# Designing a minibinder for an LprI-like domain

The target is a gammaproteobacterial lysozyme inhibitor LprI-like N-terminal domain-containing protein.

Target sequence: MLLLKGQKPGELNVSRWLSLSLLCVGLSPLAAQAASYDCTQATTPAEIAVCANPGLNQLDEELAVLYRSLLNSLPSRQADRMQQDQRSWLKARNSCGAEVRCLKARYEERIARLNEY

Starting binder: DSSVKQLQFQKDKNNNLYMLFEYTKDGKKYLLGLIIYDKKPIFIFFDENGELIFRLDKDGKKELSEDEKKVIKKIKDILKKQGIDIDIDKYIQ

All structures and binding effects here are computed, not measured.

## Q8->K + Y18->F

Q: Could Q8->K + Y18->F boost affinity for the target?

A: No, predicted binding falls far below the starting binder, which remains the reference for comparison. There, strand 1's Q8 touches target A52 and N53, and strand 2's Y18 meets target C39, C51 and A52. The variant has no reliable placement, so either the added charge or the missing hydroxyl could be responsible.

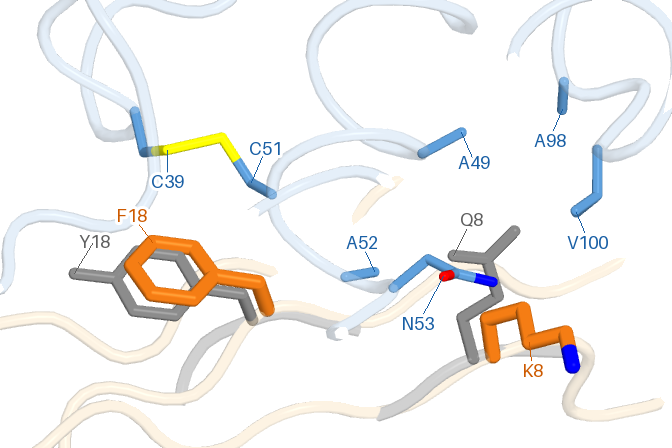
Y18->F and Q8->K near target C39, C51, A52 and N53, with old side chains gray, new ones orange and target residues blue. Here and below, any dashes link polar atoms that lie close in one sampled model; only those that persist from model to model count as bonds in the text.

## Q10->I + F46->L

Q: Does Q10->I + F46->L tend to improve or spoil binding?

A: It is predicted to spoil it badly, leaving the binding position uncertain. Strand 1's Q10 hydrogen-bonds to target C51's backbone, which isoleucine's side chain cannot do. Strand 4's F46 covers target T43, T44, P45 and I48, and leucine offers less surface.

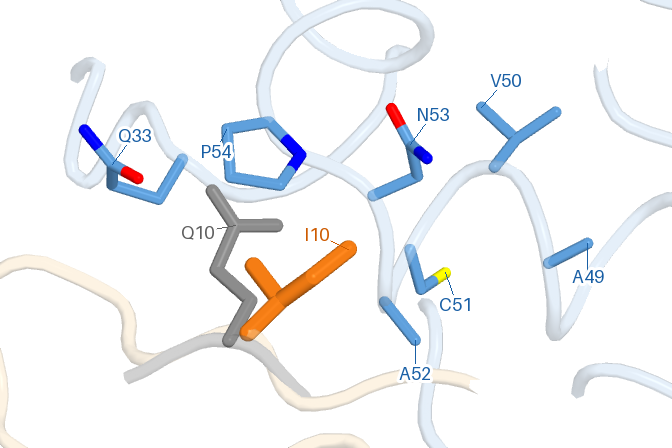
Q10->I, overlaid on the earlier pose, near target C51, A52 and P54.

## Q10->N + D38->E

Q: Say whether Q10->N + D38->E hurts or helps binding.

A: It helps, by prediction, and becomes the reference. N10 keeps the bond to target C51 and contact with A52 and P54, adding a backbone-to-backbone hydrogen bond with A52. The shorter amide may draw strand 1 closer. Binder loop position 38 makes no lasting contact either way, though an indirect contribution is possible.

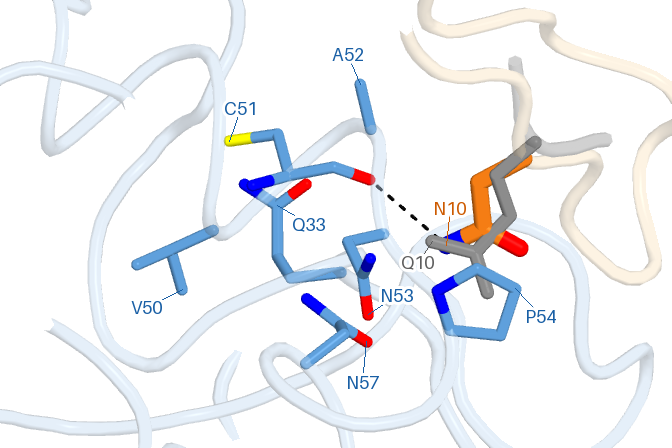
Q10->N near target C51, A52 and P54.

## F9->L + I53->A

Q: Could F9->L + I53->A strengthen binding?

A: No, predicted binding drops. Binder position 9 keeps its backbone bond to target A52, and position 53, on strand 5, stays off the interface. The contacts offer no explanation, but smaller side chains might support the binder's fold less well.

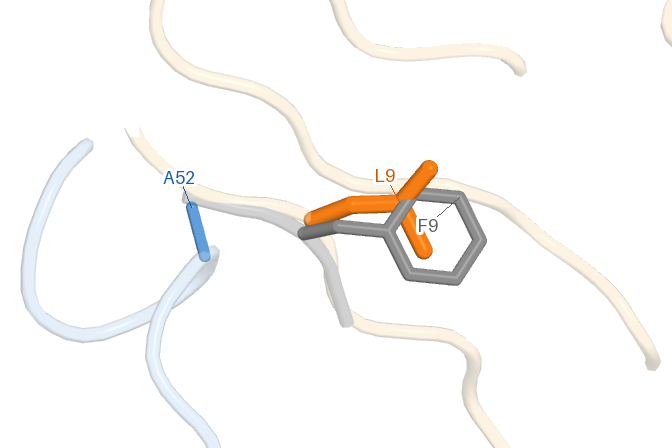
F9->L beside target A52.

## L31->R + R55->K

Q: Would L31->R + R55->K improve or spoil binding?

A: It is expected to spoil it greatly. On strand 3, R31 trades leucine's contact with target P45 for a salt bridge to target E99. On strand 5, R55 bonds to the backbones of target T40 and A42, while lysine, lacking arginine's forked tip, holds only T40. The salt bridge apparently cannot compensate.

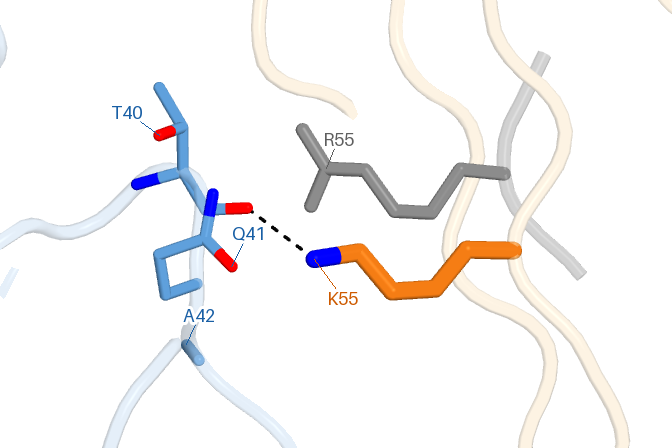
R55->K near target T40, Q41 and A42.

## I35->K + F46->L

Q: Say whether I35->K + F46->L hurts or helps.

A: It hurts predicted binding severely, and no dependable complex emerges. Strand 3's I35 rests against target T40, where a charge may be unwelcome, and the binder again loses its F46 ring.

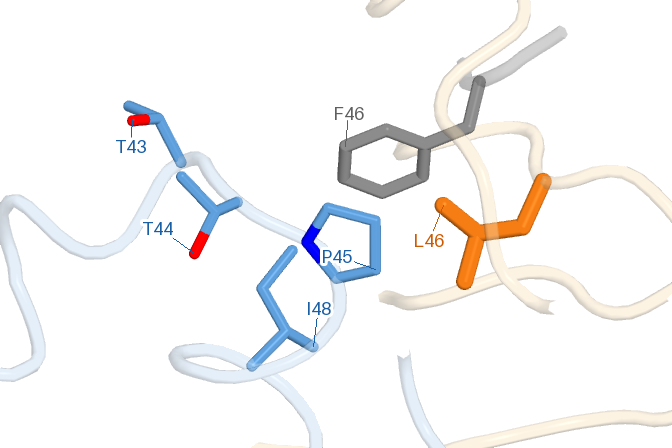
F46->L near target T43, T44, P45 and I48.

## N14->L + L52->F

Q: Could N14->L + L52->F raise affinity?

A: No, predicted binding stays about level, so neither is kept. In the binder's loops, position 14 stays clear of the target and F52 touches target T43 as leucine does. Binder I35 gains target C39 while R55 loses its bond to target A42, changes that may cancel.

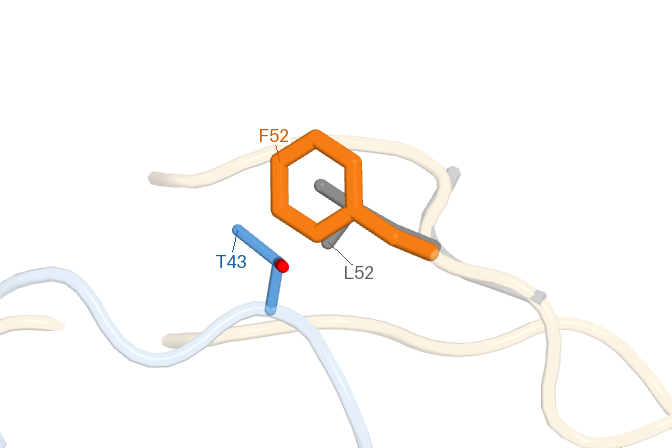
L52->F beside target T43.

## S2->I + Q8->H

Q: Does S2->I + Q8->H tend to improve or spoil binding?

A: It improves predicted binding, and both substitutions join the reference. H8 touches target A52 and N53 and hydrogen-bonds to N53, as Q8 by now also does. Binder loop position 2 has no persistent contact before or after. Unchanged contacts leave the gain unexplained, although histidine's rigid ring might steady that bond.

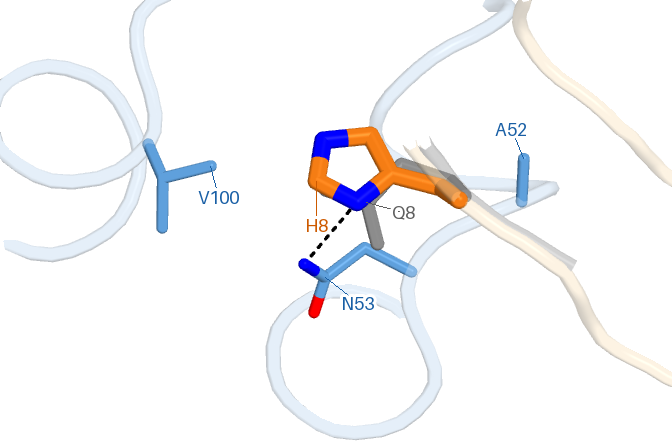
Q8->H near target A52 and N53.

## N10->D + F46->R

Q: Say whether N10->D + F46->R hurts or helps.

A: It hurts heavily in the prediction, with no trustworthy pose. Aspartate lacks the amide donor that binder N10 probably offers target C51's backbone. Arginine brings charge to the largely nonpolar patch around target P45 and I48.

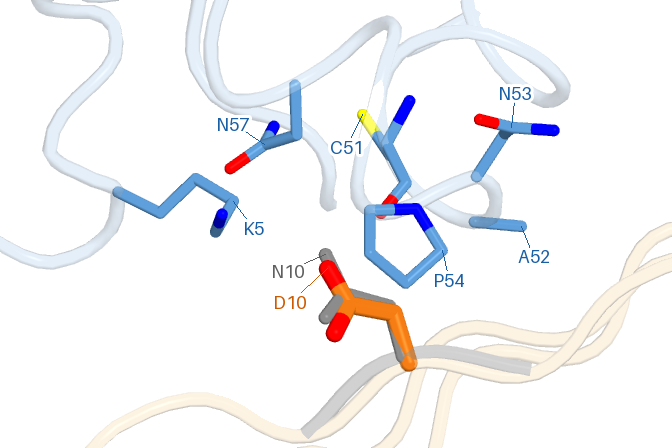
N10->D, overlaid on the earlier pose, near target C51, A52 and P54.

## I42->K + L52->E

Q: Could I42->K + L52->E boost binding?

A: No, predicted binding weakens. Strand 4's K42 swaps packing against target T40 for a bond to its backbone, and binder E52 only grazes target T43. Binder Y18 gains T40, but I35 loses it and R55 loses both backbone bonds. Lysine may be displacing the arginine.

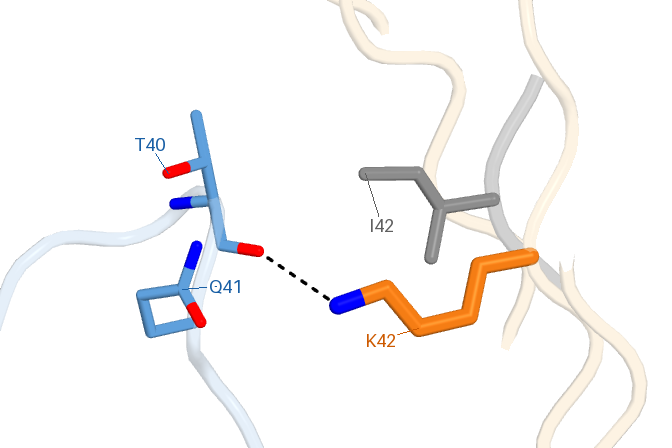
I42->K near target T40 and Q41.

## D12->Y + K13->Y

Q: Would D12->Y + K13->Y improve or spoil binding?

A: It spoils predicted binding considerably. These positions, in strand 1 and the following loop, previously lack stable contacts. Both tyrosines reach target Q33, and Y12 bonds to target N57. However, binder N10 loses its backbone bond to target A52, I42 leaves target T40 and L52 leaves target T43, suggesting the rings shift the binder.

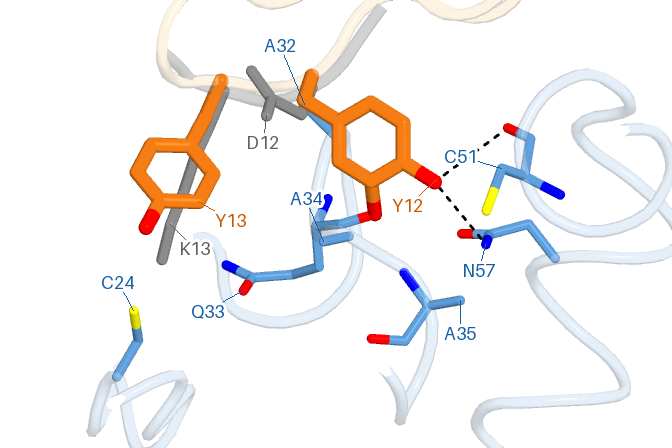
K13->Y and D12->Y near target Q33 and N57, with the old binder overlaid on the new pose.

## N10->W + K13->G

Q: Say whether N10->W + K13->G hurts or helps.

A: It hurts predicted binding sharply. W10 touches target A34, A52 and P54 but forfeits both hydrogen bonds, while G13 merely brushes target A31. Binder H8 leaves target N53 for A49, and I44 meets target I48. Extra bulk seems a poor substitute for strand 1's bonds.

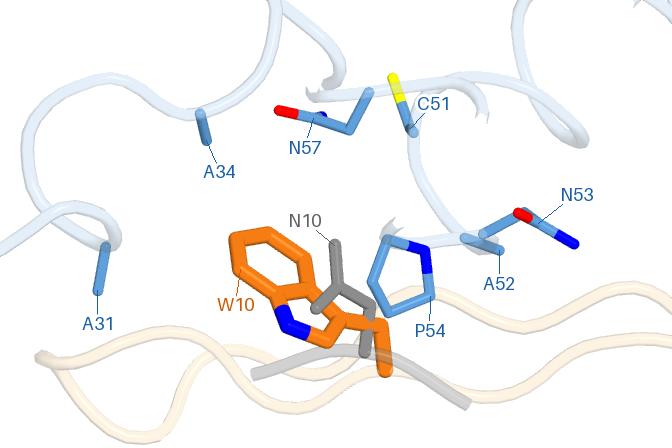
N10->W near target A34, C51, A52 and P54.

## N14->P + Y37->D

Q: Could N14->P + Y37->D increase affinity?

A: No, a large decrease is predicted. Strand 3's Y37 lies against target T40, which the short, charged aspartate hardly reaches. Binder I42 also loses T40, and H8 loses target N53. P14 stays off the target, but proline could distort its loop.

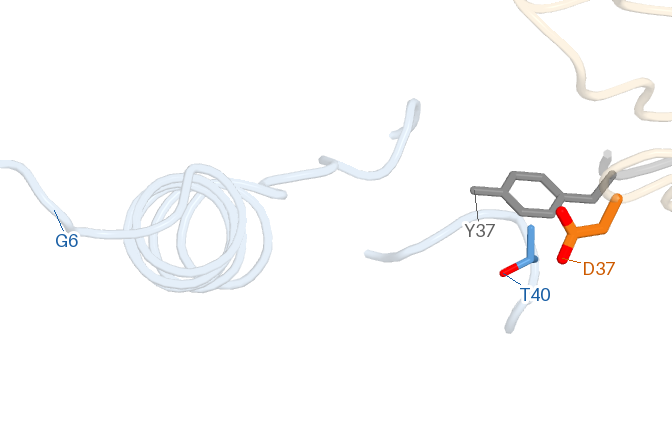
Y37->D beside target T40.

## L20->Y + I42->Q

Q: Does L20->Y + I42->Q tend to improve or spoil binding?

A: It is predicted to spoil it markedly. On strand 2, Y20 keeps leucine's contacts with target I48 and A49, adds P45 and A98, and bonds to P45's backbone. Q42 replaces packing with a bond to target T40's backbone. Yet binder N10 loses its backbone bond to target A52, perhaps because tyrosine crowds the interface.

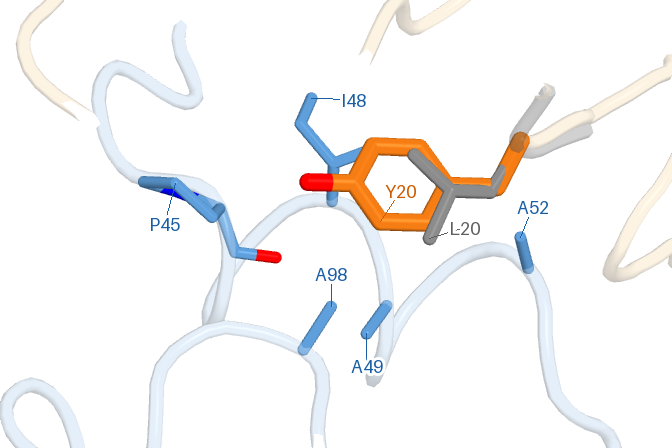
L20->Y near target P45, I48, A49 and A98.

## N10->A + L20->A

Q: Say whether N10->A + L20->A hurts or helps.

A: It hurts, with a steep predicted loss. A10 still touches target A52 and P54 but makes neither hydrogen bond. A20 only skims target I48 and A52, probably leaving a gap. Binder H8 gains target A49 and L31 gains target A98, while I42 loses target T40.

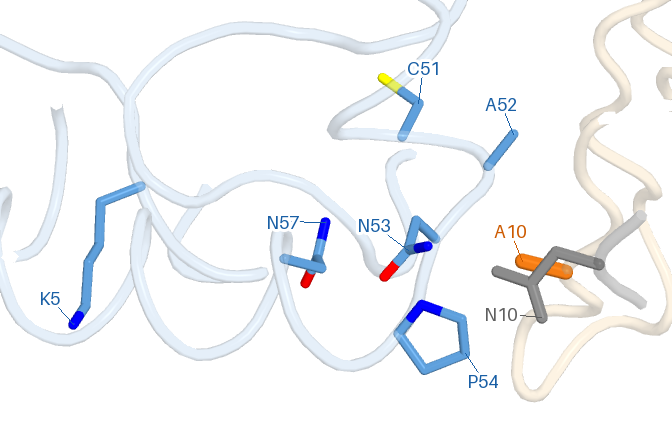
N10->A near target C51, A52 and P54.

## Y18->F + F46->L

Q: Could Y18->F + F46->L tighten binding?

A: No, predicted binding declines. F18 retains target C39, C51 and A52, whereas L46 keeps only P45 of phenylalanine's partners, making it the likelier cause. Binder I44 picks up target I48, and I42 loses target T40. This milder decline suggests Q8->K, Q10->I and I35->K contribute to the earlier large losses, though the references differ.

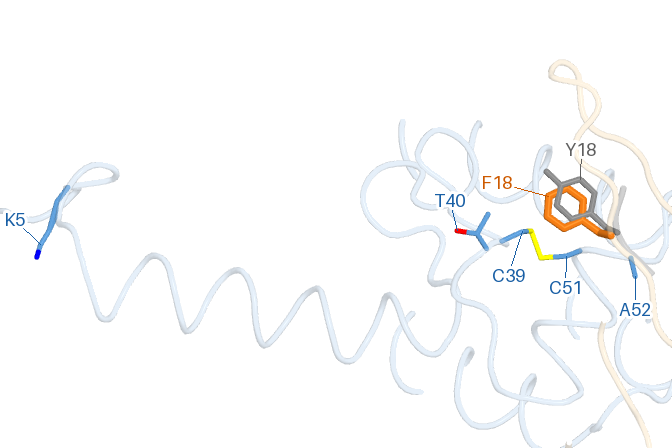
Y18->F near target C39, C51 and A52.

## The resulting design

The best design carries S2->I + Q8->H + Q10->N + D38->E. It is predicted to bind far better than the starting binder, with a confidently modelled interface.

Final binder: DISVKQLHFNKDKNNNLYMLFEYTKDGKKYLLGLIIYEKKPIFIFFDENGELIFRLDKDGKKELSEDEKKVIKKIKDILKKQGIDIDIDKYIQ

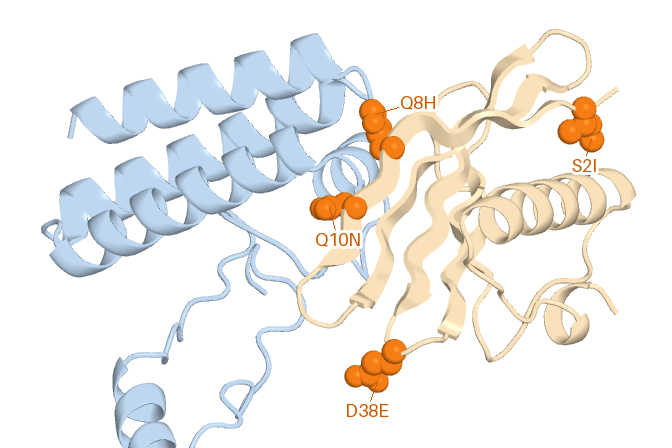
The final complex, with the target pale blue, the binder pale orange and substituted side chains as orange spheres.

## What this target wants

Because substitutions come in pairs, individual preferences are inferences. The predictions favor a binder whose strand 1 hydrogen-bonds along target C51 to N53, using histidine at 8, the backbone at 9 and a small neutral amide at 10.

They also favor aromatic rings at binder 18 and 46, covering target C51 and P45 respectively, and medium hydrophobic side chains at 20 and 31. Around target T40, they favor binder I35, Y37 and I42 for packing and R55 for backbone bonds. Beside target T43, binder position 52 appears to accept leucine or phenylalanine.

Avoid charging these packing positions, shrinking F46, or adding bulk that disrupts strand 1's bonds. New contacts repeatedly accompany weaker predicted binding when established ones are lost.